Sequence determinants of a minibinder interface with a DUF2521 family protein

The target was a DUF2521 family protein from Texcoconibacillus texcoconensis, possibly a single domain of it, with the sequence: MSMNMNVITTFGERQRQKQWKFERNILRNLSVQSLRKDVQQQFLRFLPLDQIGQMYVEDYCLDIGVDSYLLGASFSRFGYYGDTAEKTMDRCREQIEEYIDQVKHHLYAWTYGMEVDEEEFVEAGKAFVRRWWMKGFEEGEKQHRLKMH

The starting design was a 76-residue minibinder with the sequence: MSIEHLIVRVFGVVEEGNRSTVKSRLESIFKAAAGSDSLSDSDQKIVDKLAEAIVDGLKNNADDIKDKVFDIIEAN

Modelled complex:
């Protein structure tokens, strides 16, 4: 498809380009090995999975970890201007809870009716989402400092 | 699956280039050349220096490849 874009980028398009450029820098610095290892250590030891099941659980949880990381990075400007990470995380509470619910729901689908300690799963998911949110927040603060010097 | 999820999964493949495979293969080559199951200290130092140089090259290429992954996915 061909589009005629010979005029100056609109304000909305410029904001999208700035956000994507920021996200590219954030993602470039994400260690995927570390994220996948964290998923393996936190979640797979509780589930009786074969190699294929492990791959599916890892990929889904990795995706949520990426979402958490990007969410933290997207709110990192508040930290750059002086808010604590805890206060900023409160601004994201609904989305963080949604990611925790997504992890929990996915893991429960793989229990196949086994009796599991529900509180342990919820706490592991919460710790995972919050940990990767924090890593994204810290990386985003770093990126803002580099650009604002 | 979002575009960000796809990119990160591809980055996982790029990151899997690994130092241990390079060093292990170099050790096997030098052992075969020496006709021995063990390496002298001097040969081990050469292997270590070669492995480091090769892994550093793969690391630098991995960063370049990540930039290309962004460009390719954005174009498609």
């Amino acid at each position: 498809m061909s589009m005629n874009m010979n005029v100056i980028t609109t304000f909305g398009e410029r904001q999208r380009q700035k956000q994507w450029k920021f996200e590219r820098n954030i993602l470039r610095n994400l260690s995927v090995q570390s994220l996948r290892k964290d998923v393996q250590q936190q979640f797979l030891r509780f589930l009786p999975l074969d190699q294929i099941g492990q791959m599916y659980v890892e990929d889904y949880c990795l995706d949520i970890g990426v979402d958490s990381y990007l969410l933290g990075a997207s709110f990192s400007r508040f930290g750059y201007y002086g808010d604590t990470a805890e206060k900023t995380m409160d601004r994201c509470r609904e989305q963080i809870e949604e990611y925790i619910d997504q992890v929990k729901h996915h893991l429960y689908a793989w229990t196949y009716g086994m009796e599991v300690d529900e509180e342990e799963f919820v706490e592991a998911g919460k710790a995972f989402v919050r940990r990767w949110w924090m890593k994204g927040f810290e990386e985003g603060e770093k990126q803002h400092r580099l650009k604002m010097h | 699956m979002s575009i960000e999820h796809l990119i990160v999964r591809v980055f996982g493949v790029v990151e899997e280039g690994n130092r241990s495979t390079v060093k292990s293969r170099l050790e096997s080559i030098f052992k075969a050349a020496a006709g021995s199951d063990s390496l002298s200290d001097s040969d081990q130092k050469i292997v270590d220096k070669l492995a480091e140089a090769i892994v550093d090259g793969l690391k630098n290429n991995a960063d370049d490849i990540k930039d290309k992954v962004f460009d390719i996915i954005e174009a498609n």

The site was largely helical. On the target, the nonpolar residues Leu27, Leu30, Val32, Val66 and Leu70 were accompanied by an acidic group (Asp59, Asp63 and Asp67) and by a stretch bearing Trp20, Arg24 and Arg28. In the starting design, binder helix 1 met the nonpolar and acidic residues, while helix 4 lay against the tryptophan and arginines. All structures and binding effects described here came from computational prediction, and none was measured at the bench. Each variant was compared with the parent sequence, meaning the best design at that point.

The first mutation, R25K, was predicted to leave the stability of the complex essentially unchanged. Binder position 25 lay in helix 2, where neither arginine nor lysine made a lasting contact with the target. The parent sequence was retained.

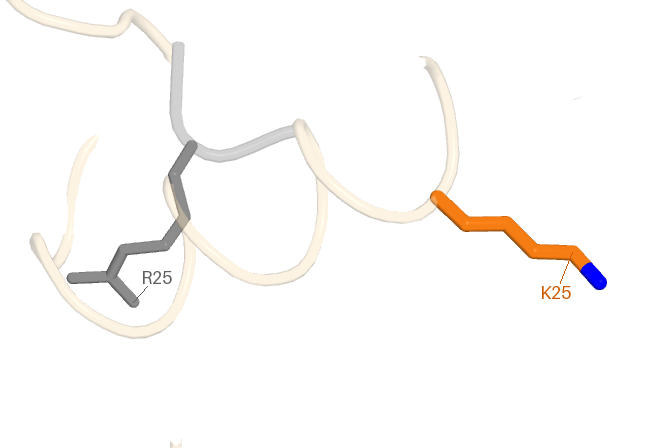
R25K is shown with the old binder overlaid on the new pose, the old side chain gray and the new one orange; target residues, blue in close-ups, are here too distant to appear. The close-ups each come from a single predicted structure, whose polar contacts are dashed; the text goes by what most predictions agree on, which may be fewer bonds.

R9E+N61E was predicted to stabilize the complex greatly and became the parent sequence. Binder Arg9, in helix 1, had formed salt bridges with target Asp59 and Asp63, whereas Glu9 put a negative charge beside them. Loop position 61 had no persistent target contact before or after. Elsewhere, binder Phe70 gained packing against target Arg28, and binder His5 lost its packing against target Asp67. These contacts did not explain the gain, since trading salt bridges for repulsion is normally costly.

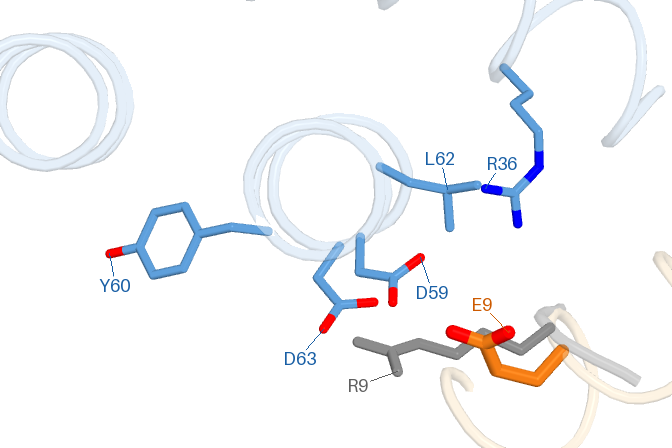
R9E is shown with target Arg36, Asp59, Tyr60, Leu62 and Asp63.

For F11A+E15K+F70M, the prediction was a strong destabilization, and no reliable binding mode emerged. In the parent, binder Phe11 had rested on target Leu27, Glu15 had hydrogen-bonded to the backbone of target Val32 and Gln33, and Phe70 had lain against target Trp20, Arg24 and Arg28. Alanine removes most of a nonpolar side chain, and lysine cannot accept hydrogen bonds as a carboxylate does. Either could have mattered, but the three mutations were not separated here.

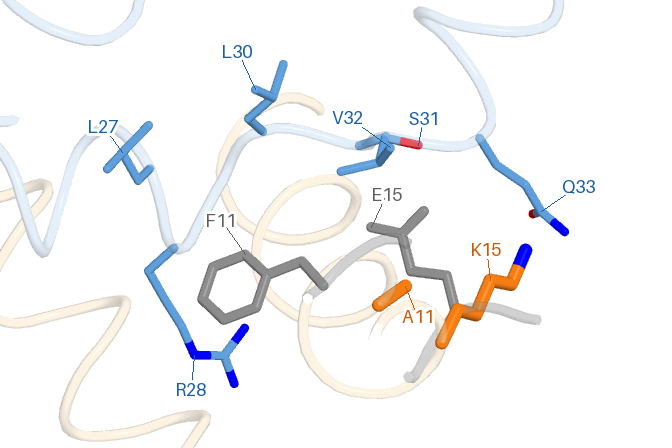
E15K and F11A are overlaid on the earlier design's pose, with target Leu27, Arg28, Val32 and Gln33 among the residues drawn.

F70M alone was predicted to stabilize the complex and was carried forward. In binder helix 4, Met70 kept the packing against target Arg24 and Arg28 but gave up Trp20, while binder Ile7 gained contact with target Leu27. A flexible methionine may fit along the aliphatic stems of the arginines more easily than a rigid ring. The result also pointed to F11A, E15K or both as the likely source of the preceding loss.

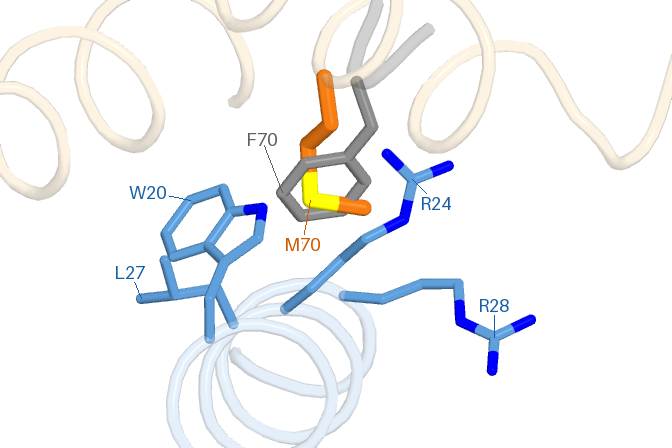
F70M is shown with target Trp20, Arg24, Leu27 and Arg28.

I3K was predicted to destabilize the complex severely and was discarded. Neither residue at this helix 1 position engaged the target consistently, and salt bridges even appeared from binder Glu9 to target Arg36 and from binder Asp67 to target Arg24. The contacts therefore offered no explanation, although Ile3 might have supported the binder's own fold.

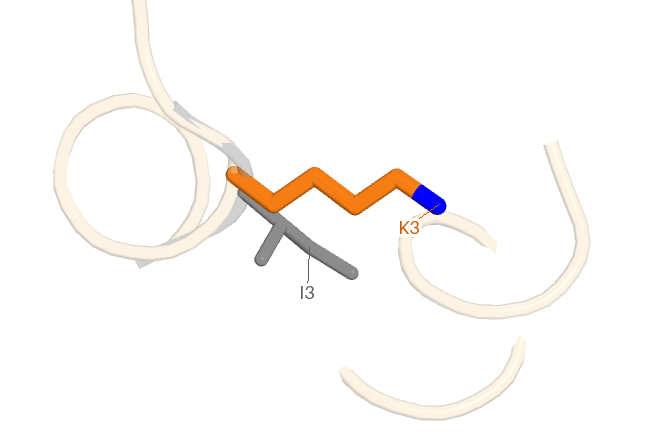
I3K is shown with no target residue near enough to draw.

A large destabilization was predicted for E4K+V8T+F11A, which could not be placed on the target with confidence. All three helix 1 residues had touched the target's nonpolar surface: Glu4 at Leu27 and Leu70, Val8 at Leu30, Val32 and Val66, and Phe11 at Leu27, alongside Arg28. Lys4 might have relieved repulsion from target Glu23, but a hydroxyl at position 8 and a missing ring at position 11 plausibly cost more.

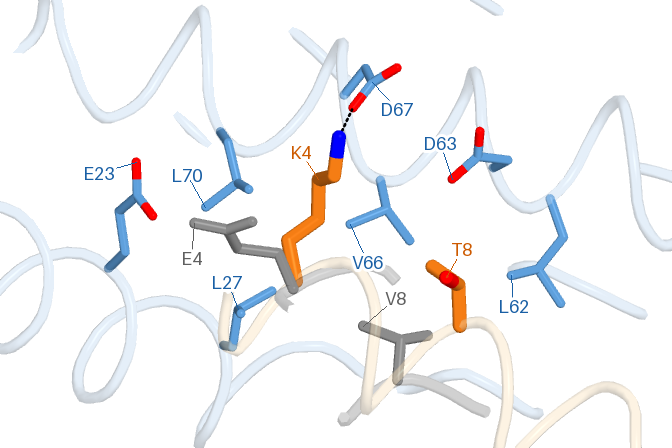
E4K and V8T are shown with target residues including Glu23, Leu27, Val66 and Leu70.

H5K+M70F was predicted to destabilize the complex sharply, leaving its arrangement uncertain. Binder His5, in helix 1, had packed against target Asp63 and Val66 and hydrogen-bonded to target Asp67 and the Asp63 backbone. M70F simply undid the earlier gain beside the target arginines. Because the same sequence with His5 had adopted a defined pose, the loss of that pose was attributable to Lys5 in this background.

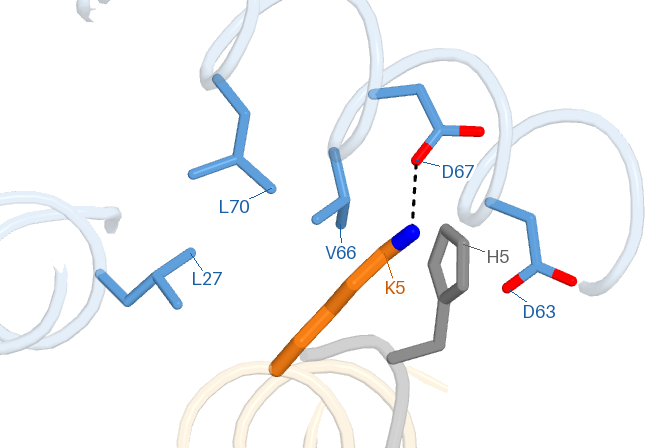
H5K is shown with target Leu27, Asp63, Val66, Asp67 and Leu70.

I46T had no appreciable predicted effect on stability. Neither isoleucine nor threonine at this position in binder helix 3 held a contact with the target, and the parent sequence stayed as it was.

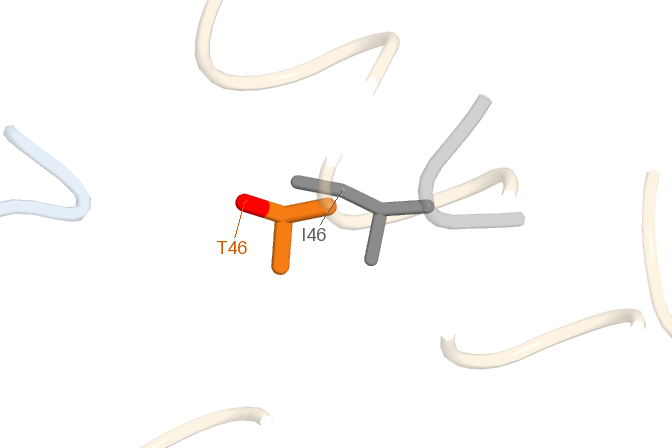
I46T is shown without target residues, none being close by.

E9R+R25K+I46T was predicted to stabilize the complex, and all three mutations entered the parent sequence. The restored binder Arg9 packed against target Asp59 and replaced the repulsion with salt bridges to Asp59 and Asp63. Binder His5 regained its packing against target Asp67, and the binder's own Asp67 gained a salt bridge to target Arg24. Since R25K and I46T remained off the interface and had each been neutral alone, Arg9 was the probable contributor. By extension, N61E may have driven the earlier gain, though it was never tested alone.

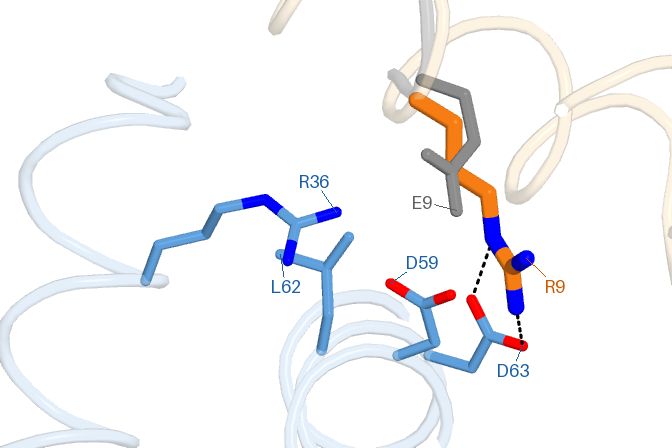
E9R is shown with target Arg36, Asp59, Leu62 and Asp63.

H5K+E16D+F30Y was predicted to destabilize the complex and was not kept. Binder Lys5 formed a salt bridge with target Asp67 and still touched Asp63, but it lacked histidine's backbone hydrogen bond and its packing against target Val66 and Asp67. Binder positions 16 and 30, in helices 1 and 2, made no sustained target contact. The new charge pair apparently did not repay what histidine had supplied, although indirect effects of the other mutations remained possible.

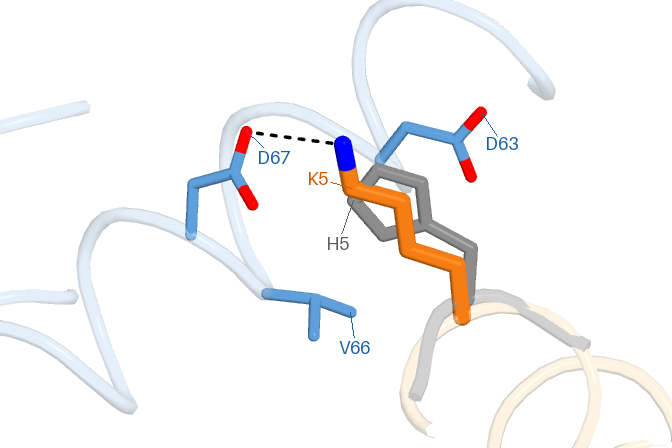
H5K is shown beside target Asp63, Val66 and Asp67.

With H5K+F11L+E74Q, the complex was again predicted to be destabilized. Binder Lys5 made the same trade as before, and Leu11 only grazed target Leu27 and Val32, where phenylalanine had packed against Leu27. In helix 4, Gln74 kept the contacts with target Trp20 but exchanged the Arg24 salt bridge for a hydrogen bond. Target Arg28 gained contacts with binder Lys66 and lost packing with binder Asp67. The poorer fit of helix 1 was a plausible cause.

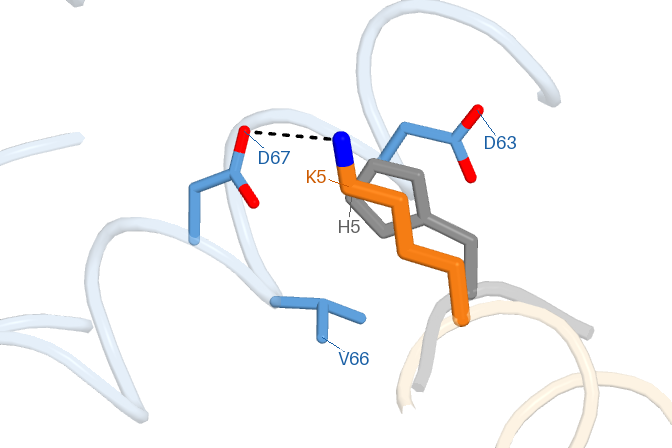
The H5K mutation of this variant is shown with target Asp63, Val66 and Asp67.

H5F+R9A was predicted to destabilize the complex markedly. Binder Phe5 still packed against target Asp63, Val66 and Asp67 but could form neither of histidine's hydrogen bonds, and Ala9 no longer reached Asp59 or Asp63. Binder Val8 also lost target Leu30, and binder Asp67 lost its salt bridge to target Arg24. The two mutations together deprived the acidic group of its polar partners, suggesting that packing alone was insufficient there.

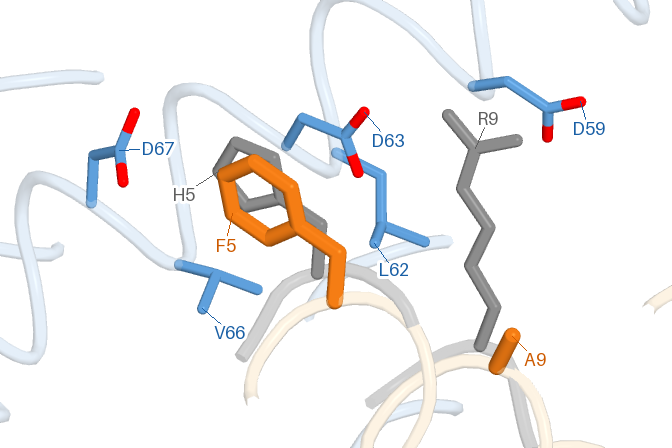
H5F and R9A are shown with target Asp59, Leu62, Asp63, Val66 and Asp67.

D67K+E74Q was predicted neither to stabilize nor to destabilize the complex noticeably, so the parent sequence stood. Binder Asp67, in helix 4, had formed salt bridges with target Arg24 and Arg28, which Lys67 scarcely reached. Gln74 kept its packing and hydrogen bond with target Trp20 and also hydrogen-bonded to Arg24. The lost salt bridges thus seemed dispensable, perhaps because binder Asp71 still paired with Arg24 and because ion pairs exposed to water often contribute little.

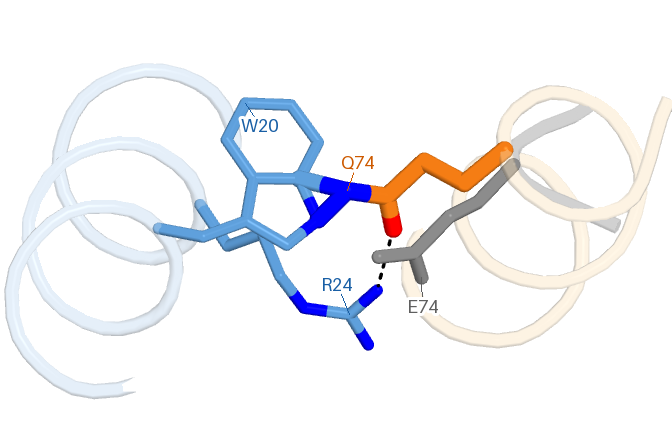
E74Q is shown with target Trp20 and Arg24.

E15Y+E74M brought a large predicted destabilization. Binder Glu15 had packed against target Ser31 and Val32 and hydrogen-bonded to the backbone of Val32 and Gln33, whereas Tyr15 merely rested on Gln33. Binder Met74 stayed against target Trp20 but lost both the hydrogen bond to it and the Arg24 salt bridge. New contacts from binder Phe11, Lys66 and Asp67 did not compensate. The loss of well-placed hydrogen-bond acceptors was the likely cause, with each position's share unresolved.

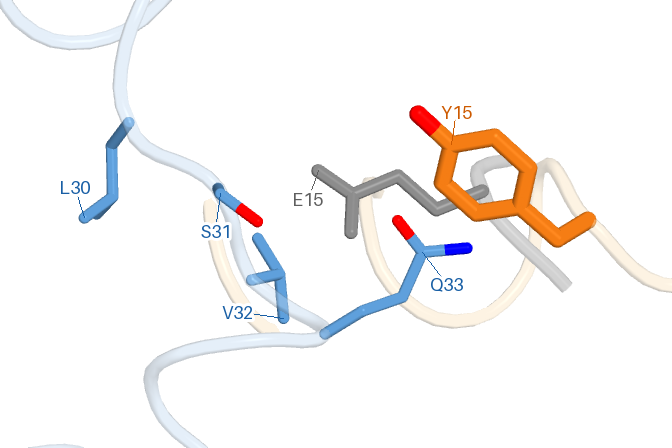
E15Y is shown with target Leu30, Ser31, Val32 and Gln33.

E4Y+R9L+E15A was predicted to destabilize the complex heavily and yielded no trustworthy pose. In binder helix 1, leucine could not reproduce the salt bridges from Arg9 to target Asp59 and Asp63, nor alanine the hydrogen bonds from Glu15 to the target backbone. Tyrosine added bulk where Glu4 had touched target Leu70. Removing two polar anchors at once was a reasonable, though unproven, explanation.

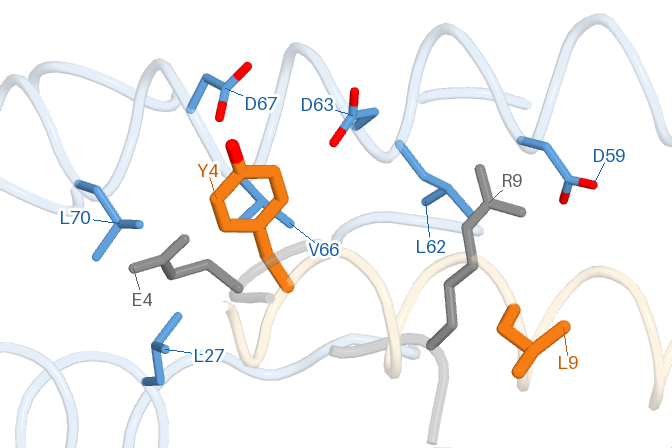
E4Y and R9L are shown with target residues including Leu27, Asp59, Asp63 and Leu70.

For D67Y+D71W+E74L, the predicted destabilization was severe, and the bound arrangement was unresolved. In the parent, all three acidic residues of binder helix 4 had formed salt bridges with target Arg24, with Asp67 also engaging target Arg28 and Glu74 target Trp20. Losing two of these charges had been tolerated earlier, so the damage may have come from removing all three, from losing the hydrogen bond to Trp20, or from crowding by the large rings.

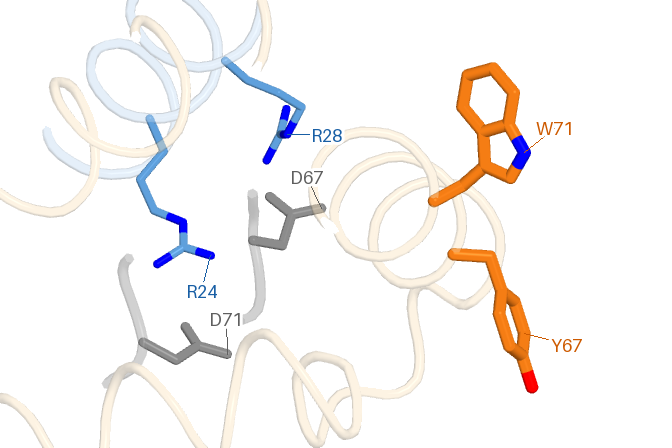
D67Y and D71W are overlaid on the earlier design's pose, with target Arg24 and Arg28.

The best design overall carried R25K+I46T+N61E+F70M relative to the start, with position 9 returned to arginine. It was predicted to form a far more stable complex than the starting design, and its interface was modelled with confidence. Its sequence was: MSIEHLIVRVFGVVEEGNRSTVKSKLESIFKAAAGSDSLSDSDQKTVDKLAEAIVDGLKNEADDIKDKVMDIIEAN

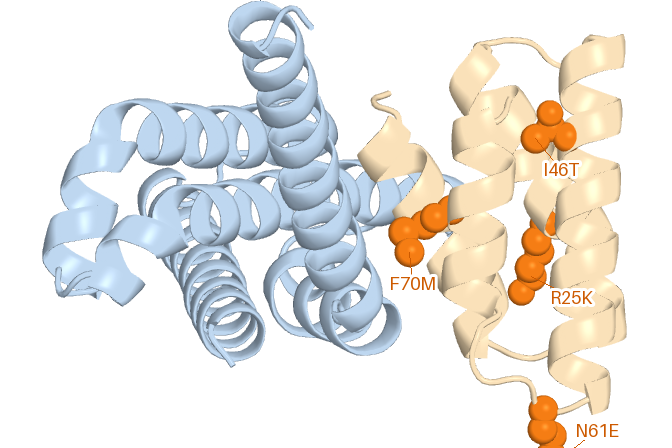
The whole final complex is shown with the target pale blue, the binder pale orange and the side chains that differ from the start as orange spheres.

Taken together, the predictions favored a binder whose helix 1 combined nonpolar packing with specific polar contacts. Ile7, Val8 and Phe11 covered target Leu27, Leu30, Val32 and Val66. Histidine at position 5 both packed and hydrogen-bonded at target Asp63 and Asp67, and glutamate at position 15 engaged the backbone of target Val32 and Gln33. Arginine at position 9 complemented target Asp59 and Asp63, although the gain seen with Glu9 present showed that it was not indispensable. On helix 4, methionine was preferred to phenylalanine at position 70, and the better designs kept an acidic residue near target Arg24 and a hydrogen-bond acceptor, glutamate or glutamine, at position 74 beside target Trp20.

Away from the interface, the predictions supported keeping binder Ile3 and Glu61, for reasons the contacts did not reveal, and tolerated Lys25 and Thr46. They disfavored lysine at positions 3 and 5, smaller or more polar residues on the nonpolar face, and the exchange of polar anchors for hydrophobic side chains. Most of these preferences were inferred from combined mutations, so they applied more securely to groups of positions than to any single residue.